The target was a bacterial AAA family ATPase, possibly a single domain of the full protein, and the binder was a nanobody (VHH).

Target sequence: MVVFFGMIASGKSTLGEAWAEQHRAPYYNTDRVRKELAGLRPTDRRAEAAEQGIYAAGFTEKTYCTLLERAAADFSRGEEMVVLDGSYGRREDREAVRRMAALAGARCVFVLCTCREQEVRRRLALRARDPRSVFDGRWEIYLRQREGFELPDAAESADSLCLDTEQEVGVLLVGLGTEVGL

Starting nanobody, numbered sequentially along the chain: QVQLVESGGGSVQAGGSLRLSCAASGQTSSLKTMGWFRQAPGKEREGVAALFTSGGIKYYADSVKGRFTVSLDNAKNTVYLQMNSLKPEDTALYYCAADDNPLSLTLSPEEYDYWGQGTQVTVSA

The two are predicted to dock like this:
């Protein structure tokens, strides 16, 4: 199990998708799953209304549970690696991944994706202009995440590492392969 | 207000070891990131290593991976840099830095608000 996590616009999705593609692994993204779950409701067509609802605490909990259920099913079918992508700013949510991976007999690696705050601002501005983006985040979401992000603690040090996503993706993928022994 | 005081610099032959210390004082409970930077004469300040004060993640520049180890003693509010297998290229003024923003772990000097005065490390061939 490889979990790409961090704040909004931290580069976790770009890196996570590239890693999953390189290893032909299933890939699950919390923003896409939120939209899938919201899109199954006939009354939730407006982006603003769905956006307000899909970040509520109860909906977030459902989203993370859905990612874990899909990952567990993939491991049961014999997948060797599953890639998760989400903010995972709460330790409790990271522990839930560890518990599921342990039950499946899978190793966990948590990859904190980071960049400078001004690079976050730049990336958010670029994504606002790209209609193909599945990204619904805004600067206000970033500020809230920064205030409430629970940093990995000493008990998490064995399975946690950090990558600077301002570096070139190919370099990051090689370095991550070395860190995880691939 | 946070004050950072480095110690442990000195001269050593290539292949030797040194351990730098940085004692933090003042309102240290707000600090999320602590780390080490260095500046050789005529060069820009560059990141060496950093860690979260929570203890979960350490980050290293590629040039020092496997040779340097950053660590924190939370009880003493002291960050250390163990430098092994030193090379002449490691010669620089070493600075301790700290910040209250978790994004500072990226070893970008502009992300750090608090700085020490520096301690000189000289590695002779």
């Amino acid at each position: 199990m490889v979990v790409f996590f961090g704040m909004i616009a931290s580069g976790k999705s770009t890196l996570g998708e590239a890693w999953a593609e390189q290893h032909r692994a299933p890939y699950y993204n919390t923003d896409r799953v939120r939209k899938e779950l919201a899109g199954l409701r006939p009354t939730d067509r407006r982006a603003e209304a769905a956006e307000q609802g899909i970040y509520a605490a109860g909906f977030t909990e459902k989203t993370y549970c859905t990612l874990l259920e899909r990952a567990a099913a993939d491991f049961s079918r014999g997948e060797e690696m599953v890639v998760l992508d989400g903010s995972y700013g709460r330790r409790e949510d990271r522990e839930a991944v560890r518990r599921m991976a342990a039950l499946a007999g899978a190793r966990c690696v948590f990859v904190l994706c980071t960049c400078r705050e001004q690079e976050v601002r730049r990336r958010l501005a670029l994504r606002a202009r790209d209609p193909r983006s599945v990204f619904d985040g805004r600067w206000e979401i970033y500020l809230r995440q920064r205030e409430g992000f629970e940093l990995p603690d000493a008990a998490e040090s064995a399975d946690s590492l950090c990558l600077d996503t301002e570096q070139e993706v190919g370099v990051l993928l090689v370095g991550l392969g070395t860190e995880v022994g691939l | 207000q946070v004050q950072l005081v480095e110690s442990g610099g000195g001269s050593v032959q290539a292949g030797g070891s040194l351990r730098l210390s940085c004692a933090a004082s003042g309102q240290t409970s707000s600090l999320k990131t602590m780390g080490w930077f260095r500046q050789a004469p005529g060069k820009e300040r560059e990141g060496v290593a950093a860690l979260f004060t929570s203890g979960g993640i350490k980050y290293y520049a590629d040039s020092v991976k496997g040779r340097f180890t950053v660590s924190l003693d939370n009880a003493k509010n002291t960050v250390y840099l163990q430098m092994n297998s030193l090379k002449p290229e490691d010669t620089a003024l070493y600075y301790c830095a700290a910040d209250d923003n978790p994004l500072s772990l990226t070893l970008s000097p502009e992300e750090y608000d608090y700085w020490g005065q520096g301690t000189q490390v000289t590695v002779s061939a």

The site combined strand residues (Leu112, Thr114, Ser160 to Asp164), a loop running through Leu151 and Pro152, and neighbors including Met7, Arg116 and Tyr142. The binder's CDR2 lay against the loop and strands, while CDR3 reached from Leu151 across to Arg116. Nothing was measured experimentally; all structures and binding effects were computational predictions. The starting nanobody served as the first working design.

The predicted effect of Gly55Phe on affinity was strongly detrimental. In CDR2, Gly55 had only grazed target Pro152, Asp153, Ala154 and Ser157, and the variant could not be docked with confidence. This turn may need glycine's small size or backbone freedom.

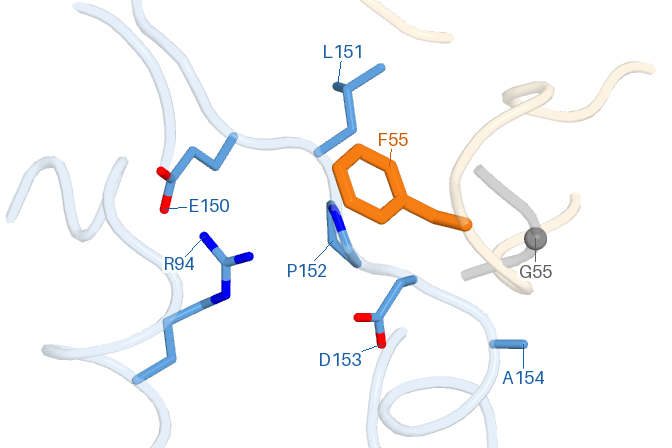
Gly55Phe overlaid on the earlier pose near target Pro152 to Ala154, with the old side chain gray, the new one orange and target residues blue. Throughout, dashed lines are the polar contacts of just the one model drawn; the text counts only contacts that most of the models share.

For the binder carrying Phe52Leu, predicted association was favored over the working design. Phe52 in CDR2 had rested on target Leu112, Leu151 and Pro152, whereas leucine kept only Leu151. The shrinking contact did not explain the gain, though a smaller nonpolar group may have fitted more easily. This became the working design.

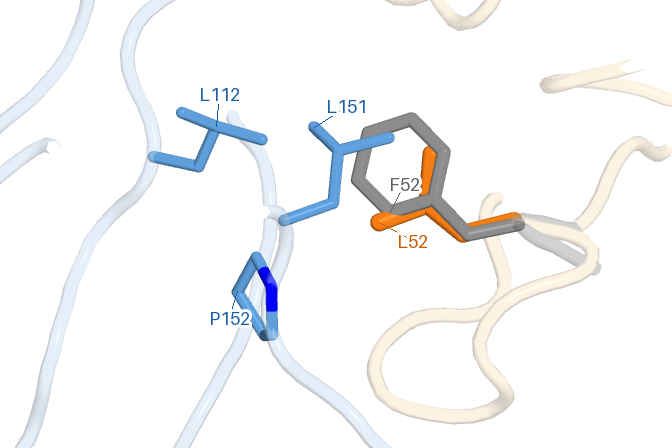
Phe52Leu beside target Leu112, Leu151 and Pro152.

Relative to that design, Leu52Arg was predicted to bind far worse. The contact with target Leu151 gave way to an unreliable pose, plausibly because a long, charged side chain suited this hydrophobic patch poorly.

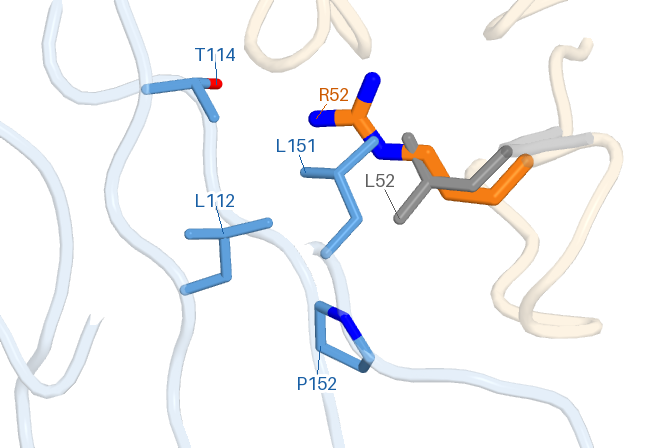
Leu52Arg with target Leu112, Thr114, Leu151 and Pro152.

Adding Lys32Glu+Leu52Tyr was expected to weaken binding. In CDR1, Lys32 had leaned on target Leu151, which glutamate hardly reached. Tyr52 kept Leu151 and added target Leu112, but binder Tyr59 lost target Cys162, and binder Leu103 lost target Thr114 and Glu117. Either substitution could have been responsible.

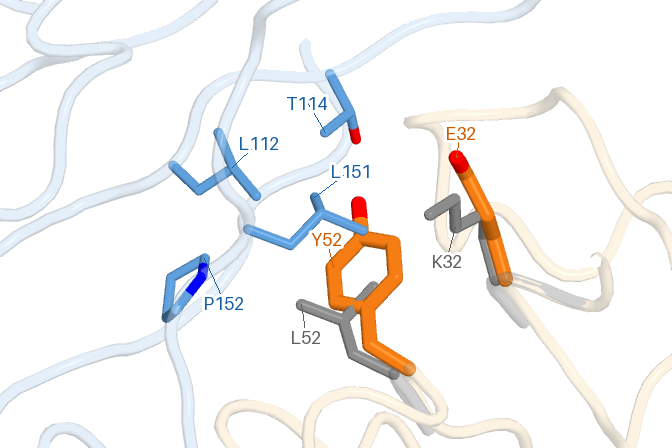
Lys32Glu+Leu52Tyr near target Leu112, Leu151 and Pro152.

The binder with Leu103Phe+Thr106Ser outbound the working design in the prediction. In CDR3, Leu103 had touched target Thr114, Glu117 and Tyr142. Phe103 instead settled among Met7, Leu112, Arg146, Phe149 and Leu151, a largely nonpolar pocket suited to a ring, and formed a backbone hydrogen bond with target Cys115. Ser106 only brushed target Asp164, where threonine had contacted Thr114, Cys115 and Asp164.

Elsewhere, binder Leu105 gained a hydrogen bond to the backbone at target Thr114, and binder Ser54 took over from Lys32 and Leu52 against target Leu151. Binder Ser108 lost target Arg116, and binder Glu111 came near the like-charged target Glu166. Both substitutions were carried forward, their separate contributions unresolved.

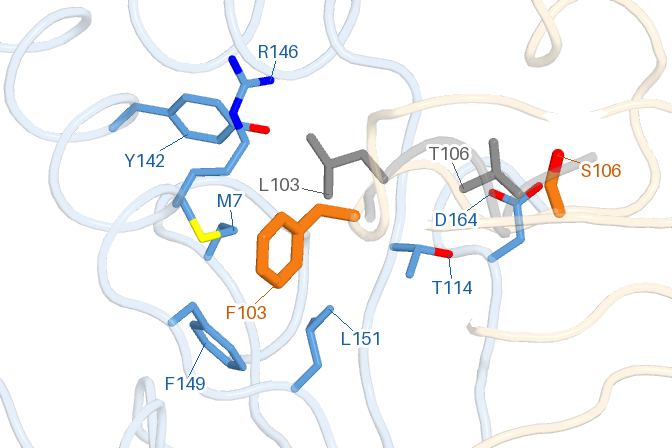
Leu103Phe+Thr106Ser with target Met7, Tyr142, Arg146, Phe149, Leu151 and Asp164.

Variant Ile57Met+Pro102Gln had much lower predicted affinity than the working design. Ile57 in CDR2 had nestled against target Leu112, Pro152 and Ser160 to Cys162, and Pro102 in CDR3 against Leu151. No dependable complex emerged, and the pair could not show which change mattered.

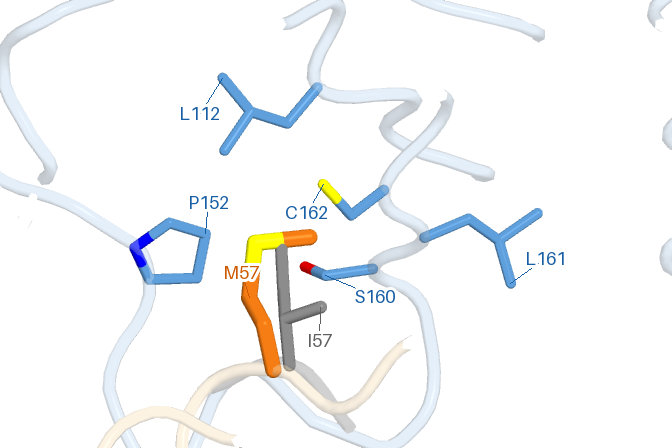
Position 57 of Ile57Met+Pro102Gln among target Leu112, Pro152 and Ser160 to Cys162.

Essentially no effect on affinity was expected from Glu110Asp. This CDR3 position had formed a salt bridge with target Arg116 in the starting design, but now neither acid held a steady contact. Binder Ser106 moved closer to target Asp164, and the working design stayed unchanged.

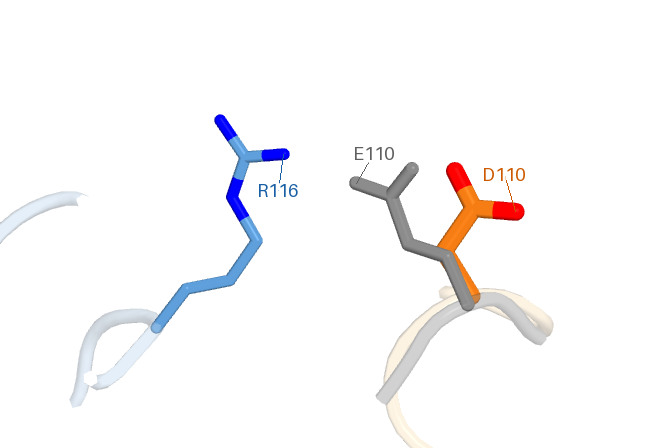
Glu110Asp near target Arg116.

With Ile57Met alone, predicted association was strongly disfavored. Methionine touched the same target residues as isoleucine, and binder Leu52 replaced Ser54 against target Leu151, but the backbone hydrogen bonds from binder Phe103 and Leu105 to target Cys115 and Thr114 disappeared. Isoleucine's rigid, branched shape may have seated the binder in a way that flexible methionine could not.

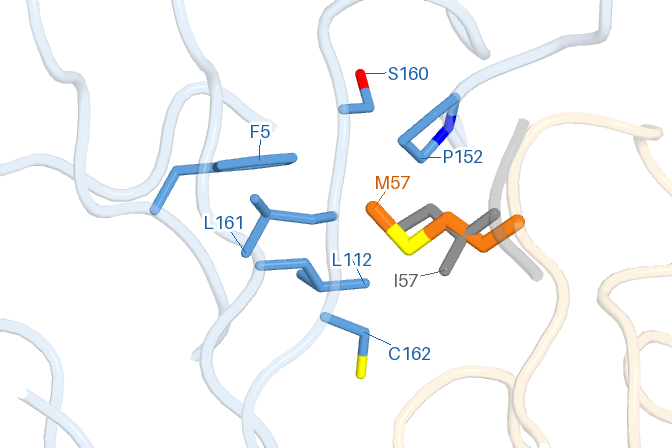
Ile57Met against target Leu112, Pro152 and Ser160 to Cys162.

Compared with the working design, Ser54Asp was predicted to bind far worse. Ser54 in CDR2 had touched target Leu151, hydrogen-bonded to the Pro152 backbone and paired backbone to backbone with Ala154. The variant had no trustworthy pose. Aspartate cannot donate serine's hydroxyl hydrogen bond, a likely handicap here.

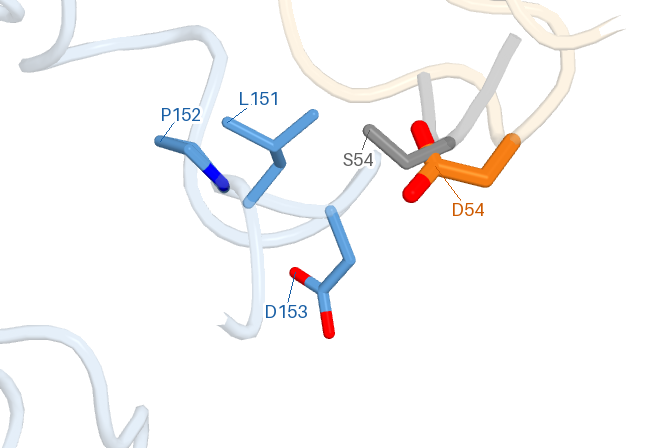
Ser54Asp beside target Leu151, Pro152 and Asp153.

Introducing Ser106Arg was expected to make binding weaker. Where serine had skimmed target Asp164, arginine formed salt bridges with Asp164 and Glu166, but also pressed against the positive target Arg116. The backbone hydrogen bonds of binder Phe103 and Leu105 were lost, suggesting that the new ion pairs did not repay the repulsion and disturbance of CDR3.

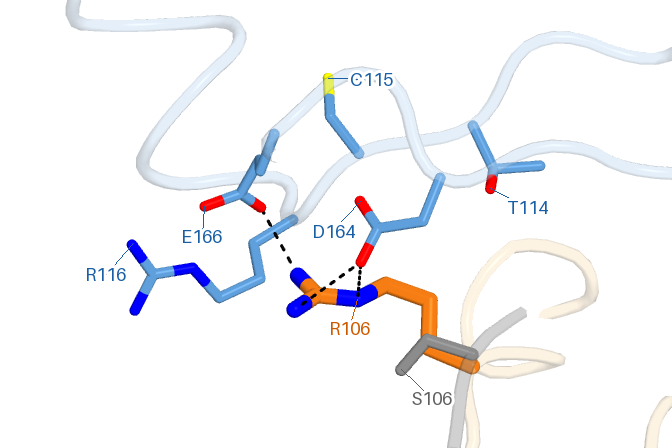
Ser106Arg among target Arg116, Asp164 and Glu166.

The binder with Ser54Arg+Glu111Pro fell far short of the working design in the prediction. Arg54 lost both of serine's hydrogen bonds and only grazed the target loop. In CDR3, Pro111 stayed against target Arg116 but shed glutamate's salt bridge to it and the like-charge approach to Glu166. Binder Tyr59 and Ser106 gained hydrogen bonds to target Asp164. The loss at position 54 was a plausible cause, though not isolated.

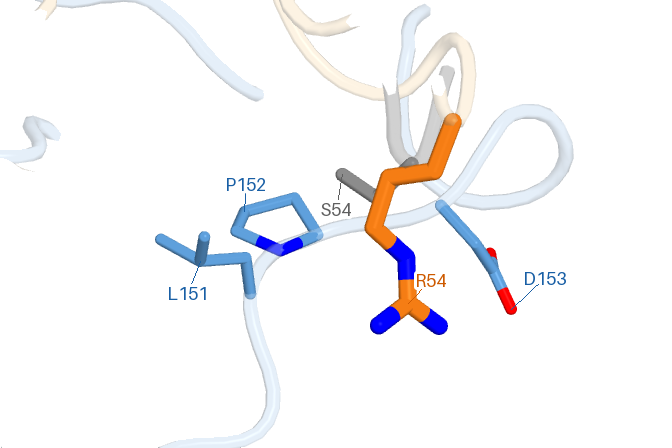
Position 54 of Ser54Arg+Glu111Pro beside target Leu151, Pro152 and Asp153.

Variant Gly56Leu showed much lower computed affinity. Gly56 in CDR2 had shared a backbone hydrogen bond with target Pro152, and with leucine the placement became uncertain. Such a close approach probably left little room for a side chain.

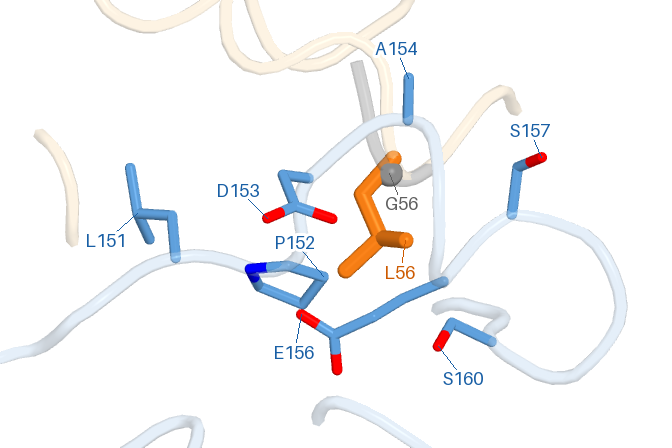
Gly56Leu overlaid on the earlier pose near target Pro152, Ala154, Glu156 and Ser157.

The modelled effect of Gly55Asp on affinity was severely detrimental. Glycine's light contact with the target loop again gave way to an unresolved pose. With both an aromatic and an acidic replacement faring badly, glycine's size or flexibility seemed the likely requirement.

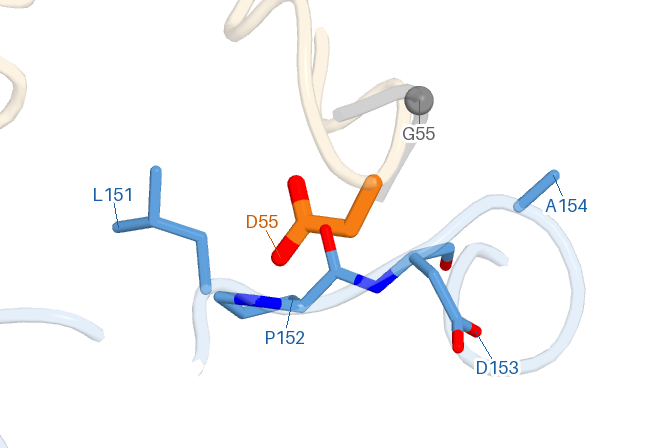
Gly55Asp overlaid on the earlier pose beside target Leu151 to Ala154.

For the binder carrying Leu52Lys, predicted association was heavily disfavored. Leu52 by now only brushed target Leu112 and Pro152, and lysine lay on Leu151. Binder Leu105 shifted from target Cys162 toward Thr114, Cys115 and Arg116, and both CDR3 backbone hydrogen bonds vanished. As with arginine, a long cation seemed ill-suited to these nonpolar surroundings.

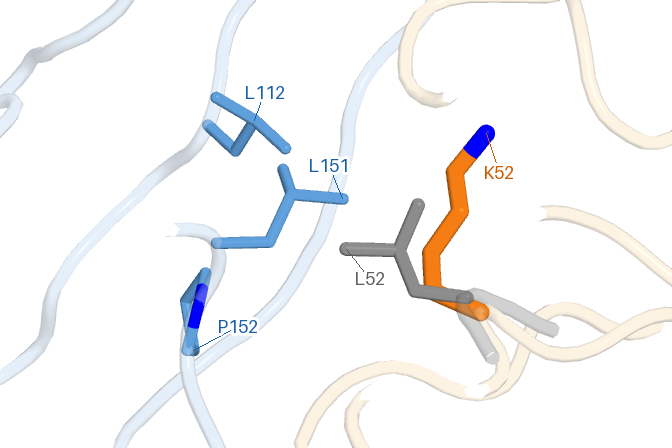
Leu52Lys with target Leu112, Leu151 and Pro152.

Relative to the working design, Lys32Met+Gly56Tyr was predicted to bind much worse. Lys32 had scarcely touched target Leu151, while Gly56 had supplied its backbone bond to Pro152. No convincing complex was obtained. Crowding at position 56 would agree with the leucine result, but a role for Met32 could not be excluded.

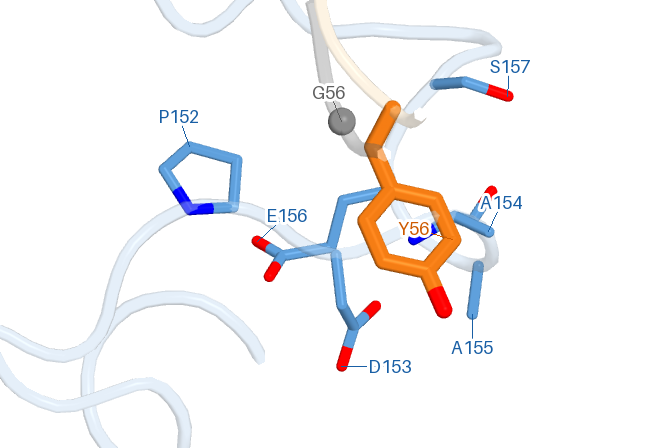
Position 56 of Lys32Met+Gly56Tyr overlaid on the earlier pose along target Pro152 to Ser157.

Adding Ser54Asp+Phe103Val was expected to weaken binding greatly. The pair removed Ser54's hydroxyl from the target loop and Phe103's ring from its pocket, leaving no reliable pose. Ser54Asp had done as badly alone, so valine's own effect remained unknown.

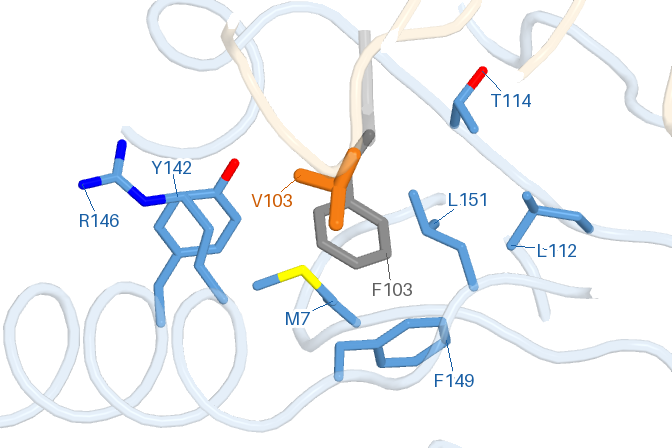
Position 103 of Ser54Asp+Phe103Val among target Met7, Arg146, Phe149 and Leu151.

The binder with Ser54Lys underperformed the working design by a wide predicted margin. Serine's hydrogen bonds to target Pro152 and Ala154 could not be traced in the uncertain model. Both charges had now fared poorly here, pointing to a need for a small, neutral hydrogen-bond donor.

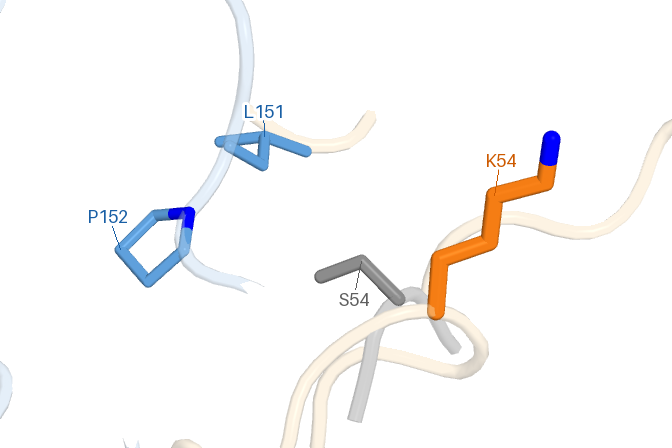
Ser54Lys beside target Leu151 and Pro152.

Variant Glu111Thr had higher predicted affinity than the working design. Threonine stayed against target Arg116, giving up the salt bridge but also the like-charge approach to target Glu166. Binder Tyr59 and Ser106 settled onto target Asp164, with Tyr59 hydrogen-bonding to its backbone. Relief of repulsion may have let this edge close; Pro111 had shown similar Tyr59 contacts, though alongside Ser54Arg. The substitution was kept.

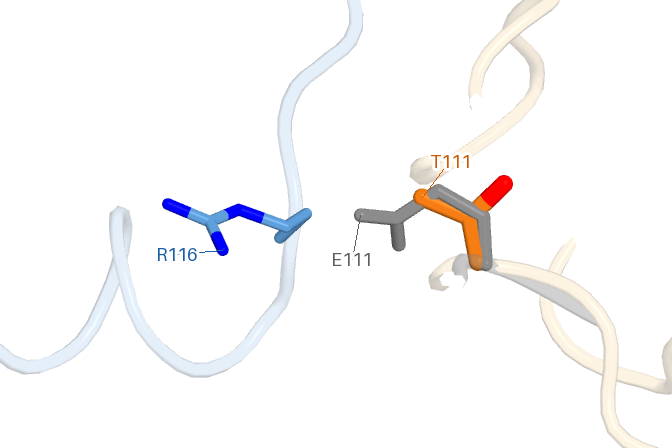
Glu111Thr next to target Arg116.

The best design overall carried Phe52Leu+Leu103Phe+Thr106Ser+Glu111Thr and was predicted to bind far better than the start. Its confidently modelled interface also included a salt bridge from framework Lys65 to target Glu179, and binder Asn101 hydrogen-bonding to target Glu117 while resting on Arg146.

Final sequence: QVQLVESGGGSVQAGGSLRLSCAASGQTSSLKTMGWFRQAPGKEREGVAALLTSGGIKYYADSVKGRFTVSLDNAKNTVYLQMNSLKPEDTALYYCAADDNPFSLSLSPETYDYWGQGTQVTVSA

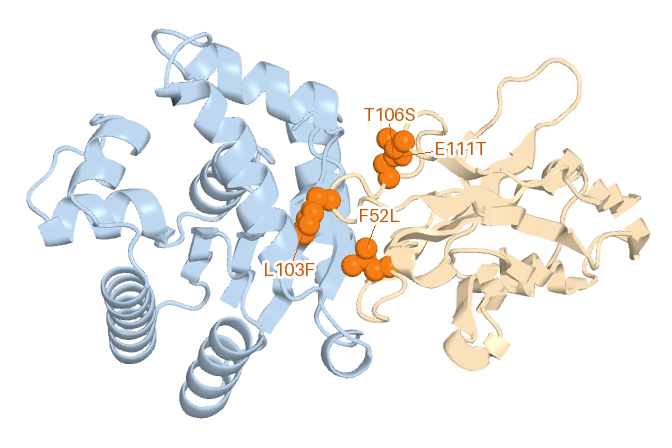
The final complex, with the target pale blue, the binder pale orange and side chains that differ from the start as orange spheres.

For this target, the predictions favored a compact CDR2 turn against the loop from Leu151 to Ala154: serine at binder position 54 for hydrogen bonding, and glycines at 55 and 56. They favored branched Ile57 on the strands, Tyr59 against target Cys162, Asp164 and Gln167, and a moderate nonpolar side chain at 52. In CDR3, the preferred arrangement put Phe103 among target Met7, Arg146, Phe149 and Leu151, together with a small Ser106 and backbone hydrogen bonds to target Thr114 and Cys115. Neutral threonine was preferred at 111, while 110 accepted either acid.

The predictions disfavored replacing either glycine, charge at 54, cations at 52, methionine at 57 and arginine at 106. Near the mixed charges of target Arg116, Asp164 and Glu166, they favored small neutral side chains over salt bridges that also brought like charges together.